Substitutions at the interface between a nanobody and a ferredoxin domain

A tyrosine sat on a helix of the target, a (2Fe-2S) ferredoxin domain-containing protein from Eubacteriales, offering both an aromatic ring and a hydroxyl group. A nanobody was modelled against the site around it. Every structure and binding outcome described here came from computation, not measurement.

Target sequence: MKFSVCVGSACHVKGSYNVLLTLRQLVEEYSLHDQVEVAQMFCDGECVEGVKVRIDDQEIVSLTGAGTRDFFFEKCGHLIEQQ

Starting nanobody: QVKLEESGGGLVQAGGSLRLSCAASGSVSSLDIMGWFRQAPGKEREFVADIIIGNDRTYYADSVKGRFTIYRDNYKNTVYLQMNSLKPEDTAVYYCNAGSFRDNAVYWGQGTQVTVSS

The two are predicted to dock like this:
Amino acid sequence: MKFSVCVGSACHVKGSYNVLLTLRQLVEEYSLHDQVEVAQMFCDGECVEGVKVRIDDQEIVSLTGAGTRDFFFEKCGHLIEQQ
Amino acid sequence: QVKLEESGGGLVQAGGSLRLSCAASGSVSSLDIMGWFRQAPGKEREFVADIIIGNDRTYYADSVKGRFTIYRDNYKNTVYLQMNSLKPEDTAVYYCNAGSFRDNAVYWGQGTQVTVSS
Repeated sequence: MKFSVCVGSACHVKGSYNVLLTLRQLVEEYSLHDQVEVAQMFCDGECVEGVKVRIDDQEIVSLTGAGTRDFFFEKCGHLIEQQ
Repeated sequence: QVKLEESGGGLVQAGGSLRLSCAASGSVSSLDIMGWFRQAPGKEREFVADIIIGNDRTYYADSVKGRFTIYRDNYKNTVYLQMNSLKPEDTAVYYCNAGSFRDNAVYWGQGTQVTVSS
């Protein structure tokens, strides 16, 4: 599973590095670095509703810093349960 | 109020090496991460590498793994990108960036050109 977090100029006001660093910390905390990759991307579009995050080079969602932990468990919770 | 200045770009033959530098100045104590993106003509700006300030953990794009190394000087607010085994596909403007969780801020440099000839 791969998350690509937008760090473009429009997304920085929505907390791009908060989302990025929170996801990377959660991957480390649950020892998922072999199964989950967290990368940066540059998006040209507007980040009006939050920080854009692309999932597996396909779906794009918008996140806030506060919503990032719940999002991680929604997407990766089953990987934690297999441990 | 962080300013980023890149240097070290230039023209190099395929298989060669370059080292890019990015010096940060201003309110640098708040920085949590520094890194590099690149943009080739007609392409979107793409991630290259970053380093977490504090623990020096590094992350790389797959296209540069094993060829590029990001590191920083503990006594300077400077990050380096050592680029080895350069390919024509590495030709791009390389942008330094930095981020602060505390200040909710992202900073970008002006870019430095890297041209790899075959």

Residues are numbered sequentially along each chain, not by an antibody scheme. Each trial made substitutions in the incumbent, the best nanobody so far.

Trial 1 combined D50Y, G99M and A105L. D50, in CDR2, had formed a salt bridge with target R24 and a hydrogen bond with target Q40, while G99 and A105 in CDR3 grazed target Y17. The substitutions were predicted to reduce affinity greatly. No reliable pose emerged, but an uncharged tyrosine could not have kept the salt bridge.

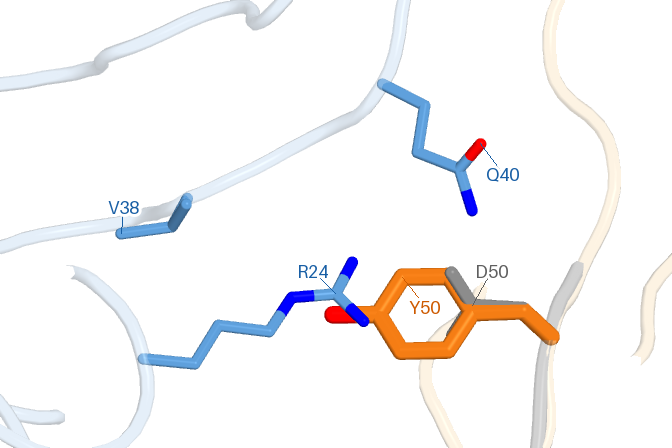
D50Y near target R24, V38 and Q40, with the old side chain gray, the new one orange and target residues blue. These views use one predicted model apiece and draw its polar contacts as dashes; some don't hold up in repeat predictions, and the text doesn't count them.

Trial 2 made I52V, Y59L and N97T. I52 had brushed target L21 and R24, Y59 had rested on R24, and N97 had hydrogen-bonded to target Y17. Predicted binding seemed far weaker than the incumbent's. The variant could not be placed confidently, leaving lost packing and a lost hydrogen bond both plausible causes.

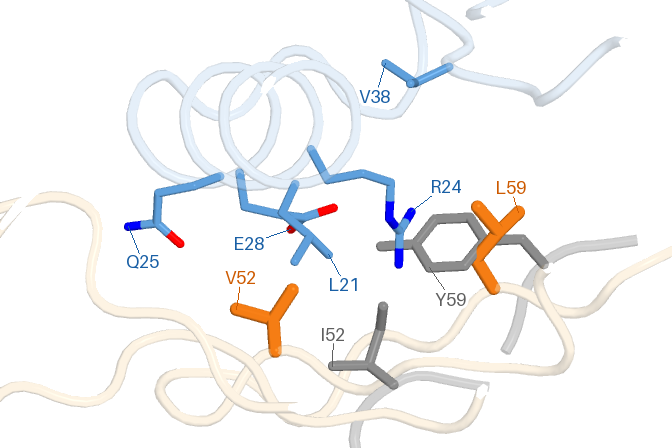
Y59L and I52V near target L21, R24 and E28.

Trial 3 brought Y59H, N97I and N104H, replacing the same partners of target R24 and Y17, plus an asparagine that skimmed target H12, V13 and G15. This yielded a binder expected to grip much less firmly. Its pose was uncertain, though an isoleucine side chain cannot make the hydrogen bond that N97 supplied.

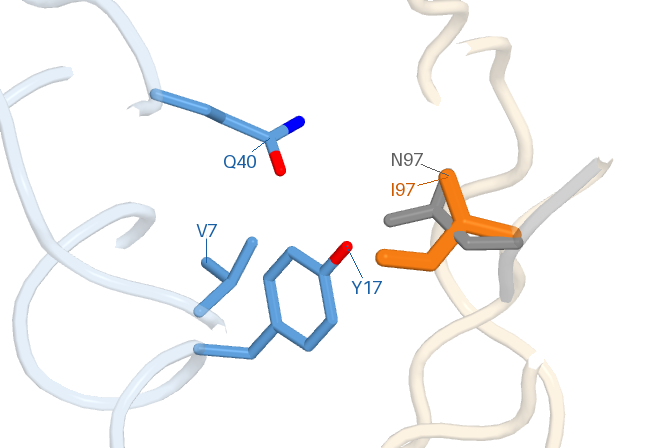
N97I on the earlier pose, near target V7, Y17 and Q40.

Trial 4 made D50N, I52L and Y59H, all at CDR2 positions that had touched target R24 to some degree. Under these substitutions, computed affinity fell steeply, and no dependable pose was found. Asparagine keeps roughly the shape of aspartate without its charge, so an electrostatic loss may have contributed.

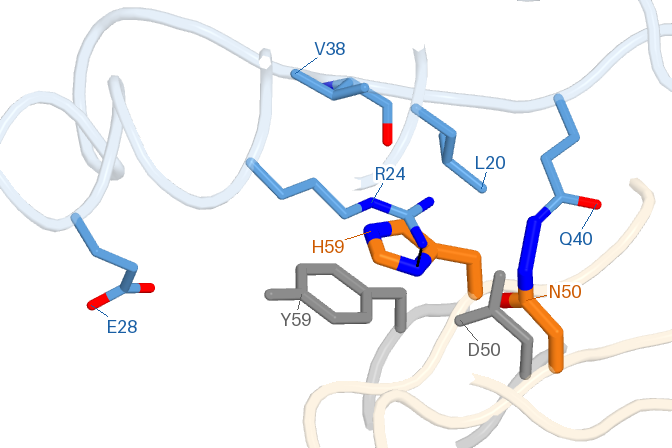
D50N and Y59H near target R24, E28 and Q40.

Trial 5 joined D50W, R57K and N104M. D50 and R57 had made salt bridges with target R24 and E28 respectively, and N104 lay at the interface edge. The set was predicted to reduce affinity sharply, with no trustworthy pose. Lysine conserved a positive charge, whereas tryptophan traded a negative one for bulk, perhaps the greater disruption.

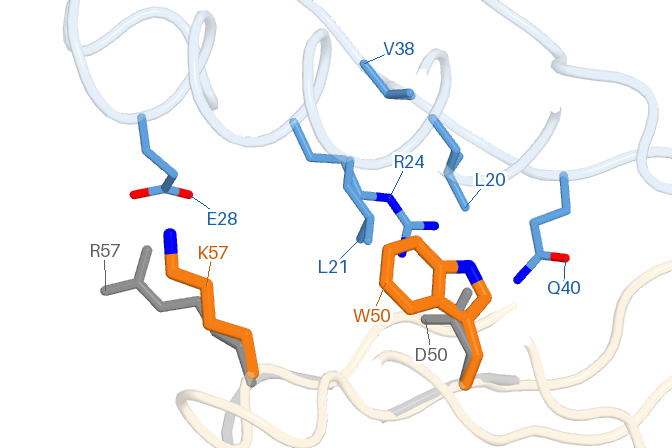
D50W and R57K on the earlier pose, near target R24, E28 and Q40.

Trial 6 altered CDR3 with G99D, F101M and V106Y. G99 had scarcely reached target Y17, F101 had lain against target N18, and V106 against target H12 and Y17. Predicted binding seemed about level with that of the incumbent, which was retained.

In a shifted pose, D99 hydrogen-bonded to target H12. M101 packed against H12 and Y17 and made a backbone hydrogen bond to H12, while Y106 touched target V7 and hydrogen-bonded to Q40. Contacts appeared elsewhere too, but the nanobody's F37 lost target V7 and F42, and its R45 also lost F42. The gains and losses may have cancelled.

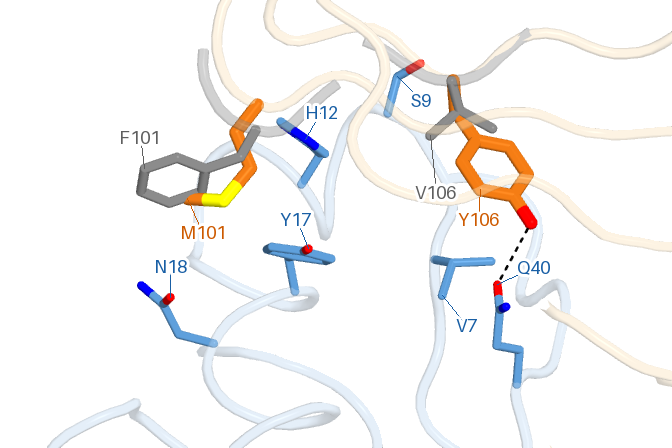
V106Y and F101M in the new pose, near target V7, H12, Y17 and Q40.

Trial 7 made D50N, R57L and F101Y, replacing the charged partners of target R24 and E28 and the ring beside target N18. The resulting binder was expected to hold far less firmly. No convincing pose was available, but removing both salt bridges was a likely cost.

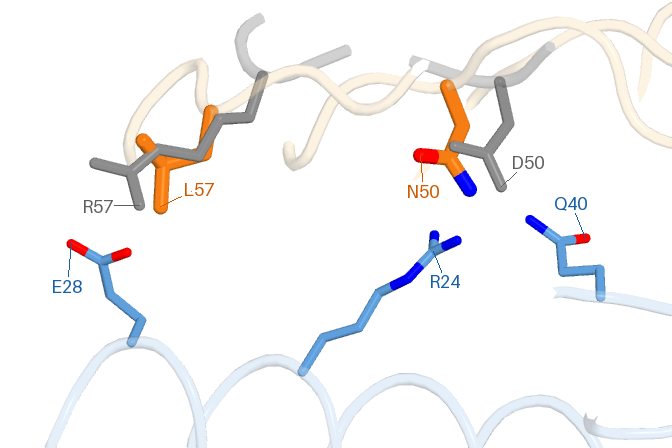
D50N and R57L near target R24, E28 and Q40.

Trial 8 combined I33V, N97Y and N104T. I33 in CDR1 had packed against target Y17, the hydrogen-bond partner of N97, while N104 made only glancing contacts. Modelled affinity dropped a long way, and the pose was unresolved. Shrinking one neighbor of Y17 while enlarging another may have spoiled the fit around its ring.

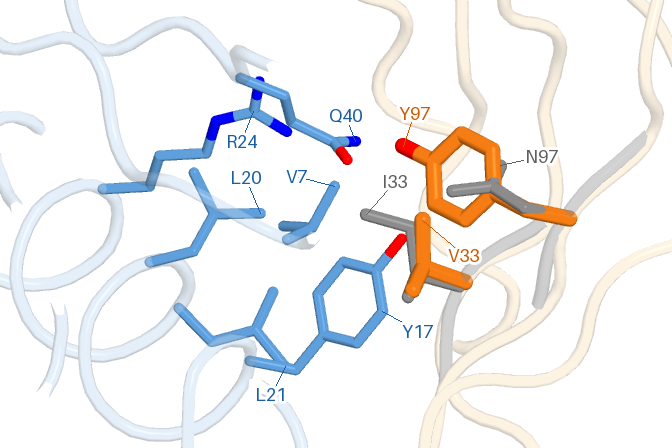
I33V and N97Y on the earlier pose, near target V7, Y17 and L21.

Trial 9 paired D50E with F101W, lengthening the acid that met target R24 and Q40 and enlarging the ring on target N18. The pair was predicted to reduce affinity severely, with no reliable pose. Keeping the charge did not protect this variant: either the acid's reach mattered, or tryptophan fitted poorly, or both.

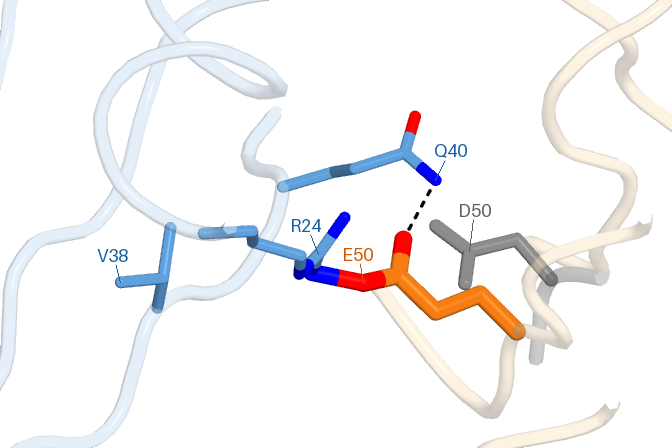
D50E near target R24, V38 and Q40.

Trial 10 made D50S and N104K, changing the partner of target R24 and Q40 and a light contact with target H12, V13 and G15. Computed binding seemed far weaker than the incumbent's, and placement was uncertain. The missing aspartate was again a suspect. The starting design remained the incumbent.

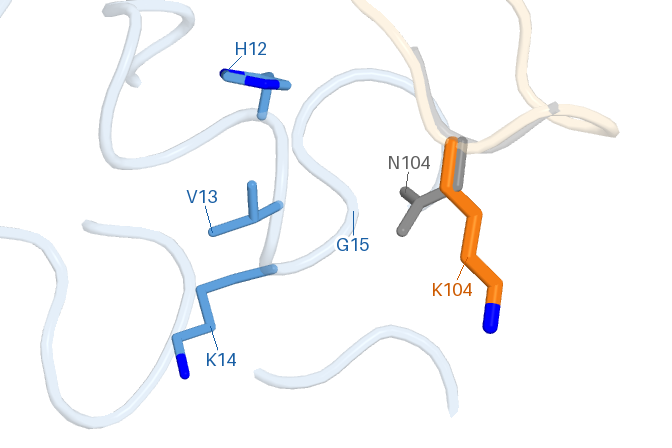
N104K on the earlier pose, near target H12, V13, K14 and G15.

Trial 11 paired G99F with F101K. G99 had only grazed target Y17, and F101 had rested on target N18. This yielded a binder predicted to grip more firmly, and it became the incumbent.

F99 packed against target Y17 and L21, whereas K101 hardly touched N18. Elsewhere, the nanobody's D62 gained a salt bridge with target K2 but approached the like-charged target D57. Glycine has no side chain, so the new ring probably covered hydrophobic surface previously left open, although neither substitution was tested alone.

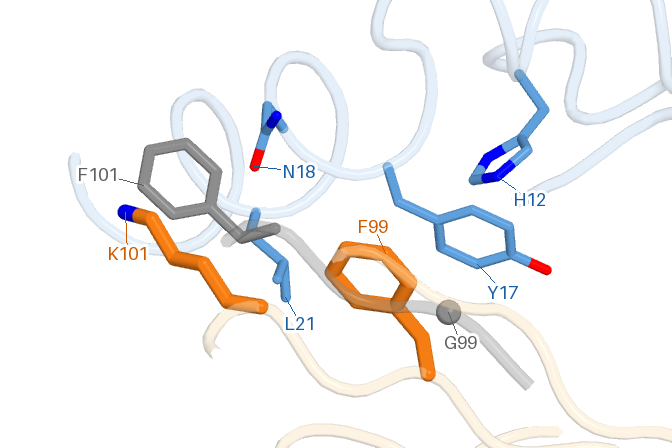
G99F and F101K near target Y17, N18 and L21.

Trial 12 made R57Y and N97K. R57 had formed a salt bridge with target E28 and leaned on target H33, and N97 still hydrogen-bonded to target Y17. Under this pair, predicted affinity moved sharply downward. Yet Y57 packed against and hydrogen-bonded to H33, and K97 did both with Y17. The contacts alone hardly explained so large a fall; the lost salt bridge or partial burial of lysine's charge may have contributed.

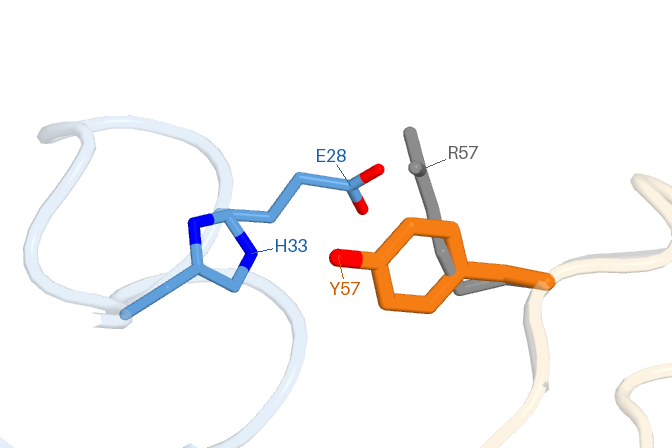
R57Y in the new pose, near target E28 and H33.

Trial 13 combined I33E, Y59F and F99Y. I33 had touched target Y17, Y59 target R24, and F99 target Y17 and L21. The combination was predicted to reduce affinity greatly, and gave no dependable pose. Putting a charge into the hydrophobic contact with Y17 was one plausible cause.

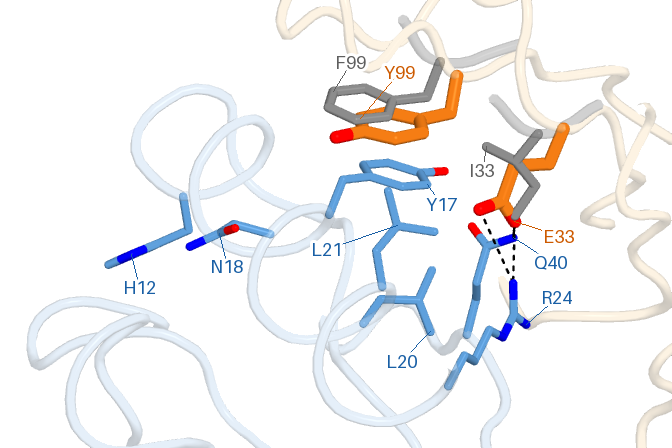
F99Y and I33E near target H12, Y17 and L21.

Trial 14 made R57M, Y59E and F99Y. R57 had engaged target E28 and H33, Y59 had lain on target R24, and F99 had covered target Y17 and L21. Predicted binding seemed stronger than the incumbent's, and all three substitutions were carried forward.

M57 packed against E28 without a salt bridge. E59 lay against target R24, E37, V38 and A39, where attraction to R24 may have offset repulsion from E37. Y99 added target H12 to its contacts, and the nanobody's I52 settled against R24. No single substitution could be credited, but tyrosine at 99 was evidently acceptable here, which pointed suspicion for the previous trial toward I33E or Y59F.

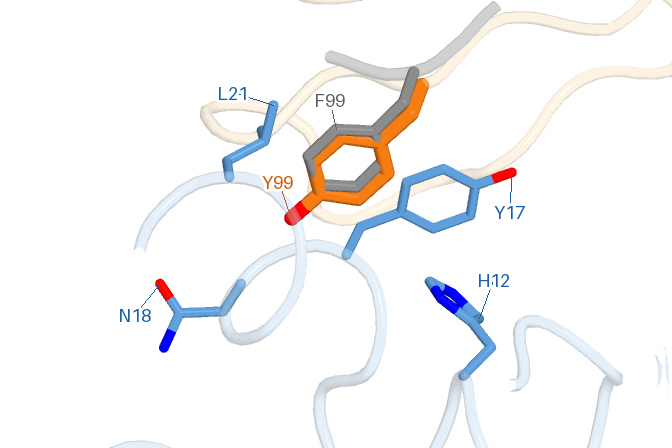
F99Y near target H12, Y17, N18 and L21.

Trial 15 brought D32N, I52L and A105V. I52 had packed against target L21 and R24, while D32 and A105 brushed target L21 and H12 respectively. The result was a binder expected to grip less firmly than the incumbent. N32 and V105 stayed peripheral, but L52 lost L21 and the nanobody's M57 lost target E28. Leucine branches farther from the backbone than isoleucine, and that shape may have fitted the helix less well.

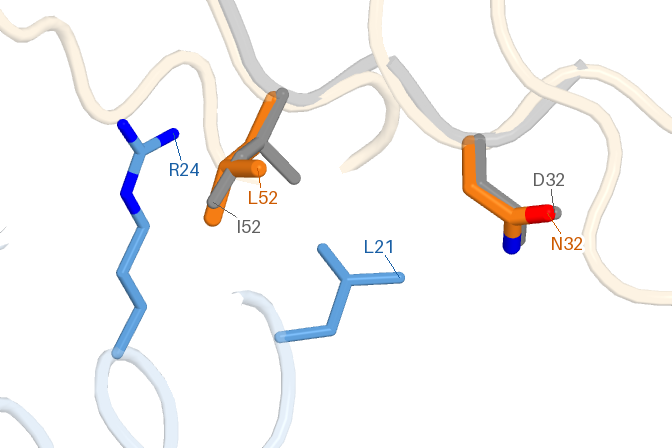
I52L and D32N near target L21 and R24.

Trial 16 combined D32E, Y99R and A105E, replacing the ring on target H12, Y17 and L21 and the same two peripheral residues. Computed affinity dropped steeply. In a shifted pose, R99 packed against target V7 and H12, hydrogen-bonding to H12 and the V7 backbone, but no longer covered Y17 or L21. The nanobody's I52 also lost target R24. The new polar contacts apparently did not repay the lost packing.

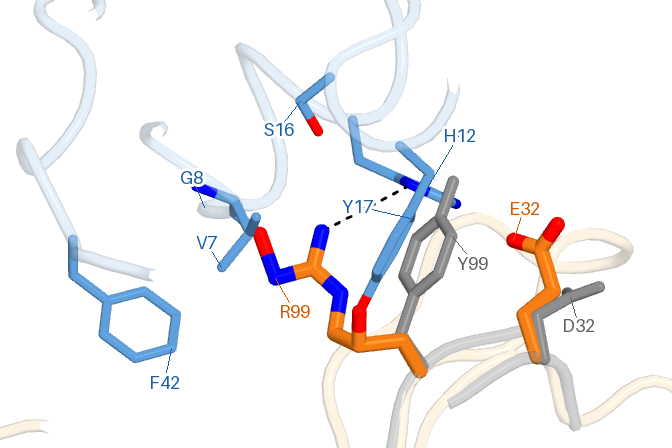
Y99R and D32E in the new pose, near target V7, H12 and Y17.

Trial 17 made N97F, Y99I and V106T. All three old residues had contacted target Y17, N97 through a hydrogen bond and the others through packing that extended to target H12. The set was predicted to reduce affinity greatly. With no reliable pose, disruption around Y17 was only a likely explanation.

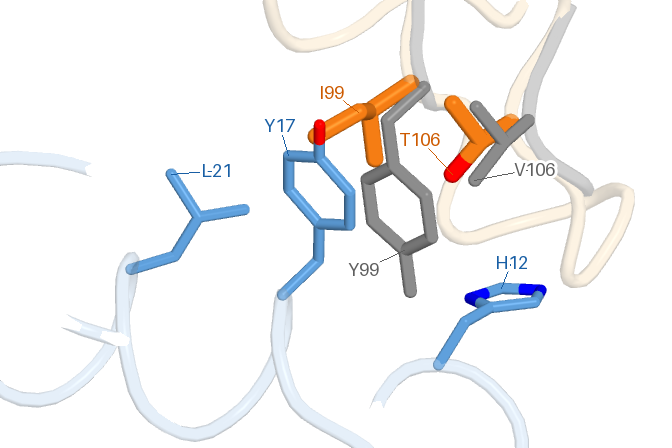
Y99I and V106T on the earlier pose, near target H12, Y17 and L21.

The best design came from trial 14. It differed from the start by R57M, Y59E, G99Y and F101K and was predicted to bind far more strongly, with moderate confidence in the modelled interface.

Final nanobody: QVKLEESGGGLVQAGGSLRLSCAASGSVSSLDIMGWFRQAPGKEREFVADIIIGNDMTEYADSVKGRFTIYRDNYKNTVYLQMNSLKPEDTAVYYCNAYSKRDNAVYWGQGTQVTVSS

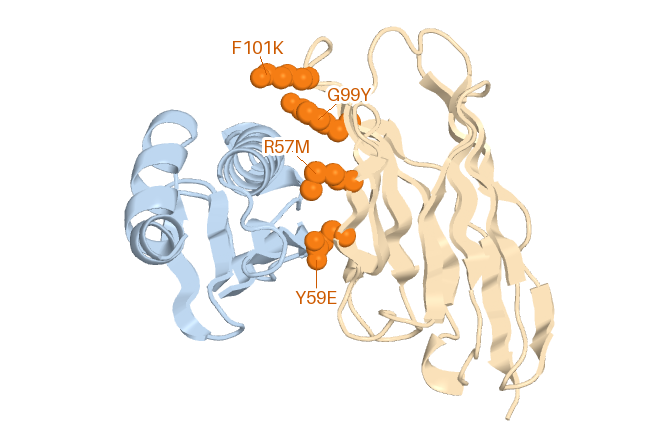
The final complex, with the target pale blue, the nanobody pale orange and the side chains that differ from the start as orange spheres.

The predictions favored a binder that surrounded target Y17: an aromatic ring at 99 that also reached target L21, hydrophobic I33 and V106 alongside, and a hydrogen bond from N97. Around target R24 they favored the short acid D50, which also met target Q40, and the branched I52, while accepting glutamate at 59 together with methionine at 57. The nanobody's framework residues F37, R45, F47 and W108, never varied, covered target V7, A39, Q40 and F42. Position 101 did not need a ring once 99 carried one.

The predictions argued against replacing D50 or N97, altering I33, or trading the ring at 99 for arginine or isoleucine. Every such variant fared far worse, although each carried other substitutions, so these cautions rest on combinations rather than isolated tests. Extra hydrogen bonds brought no predicted gain when the pose shifted and existing packing was lost.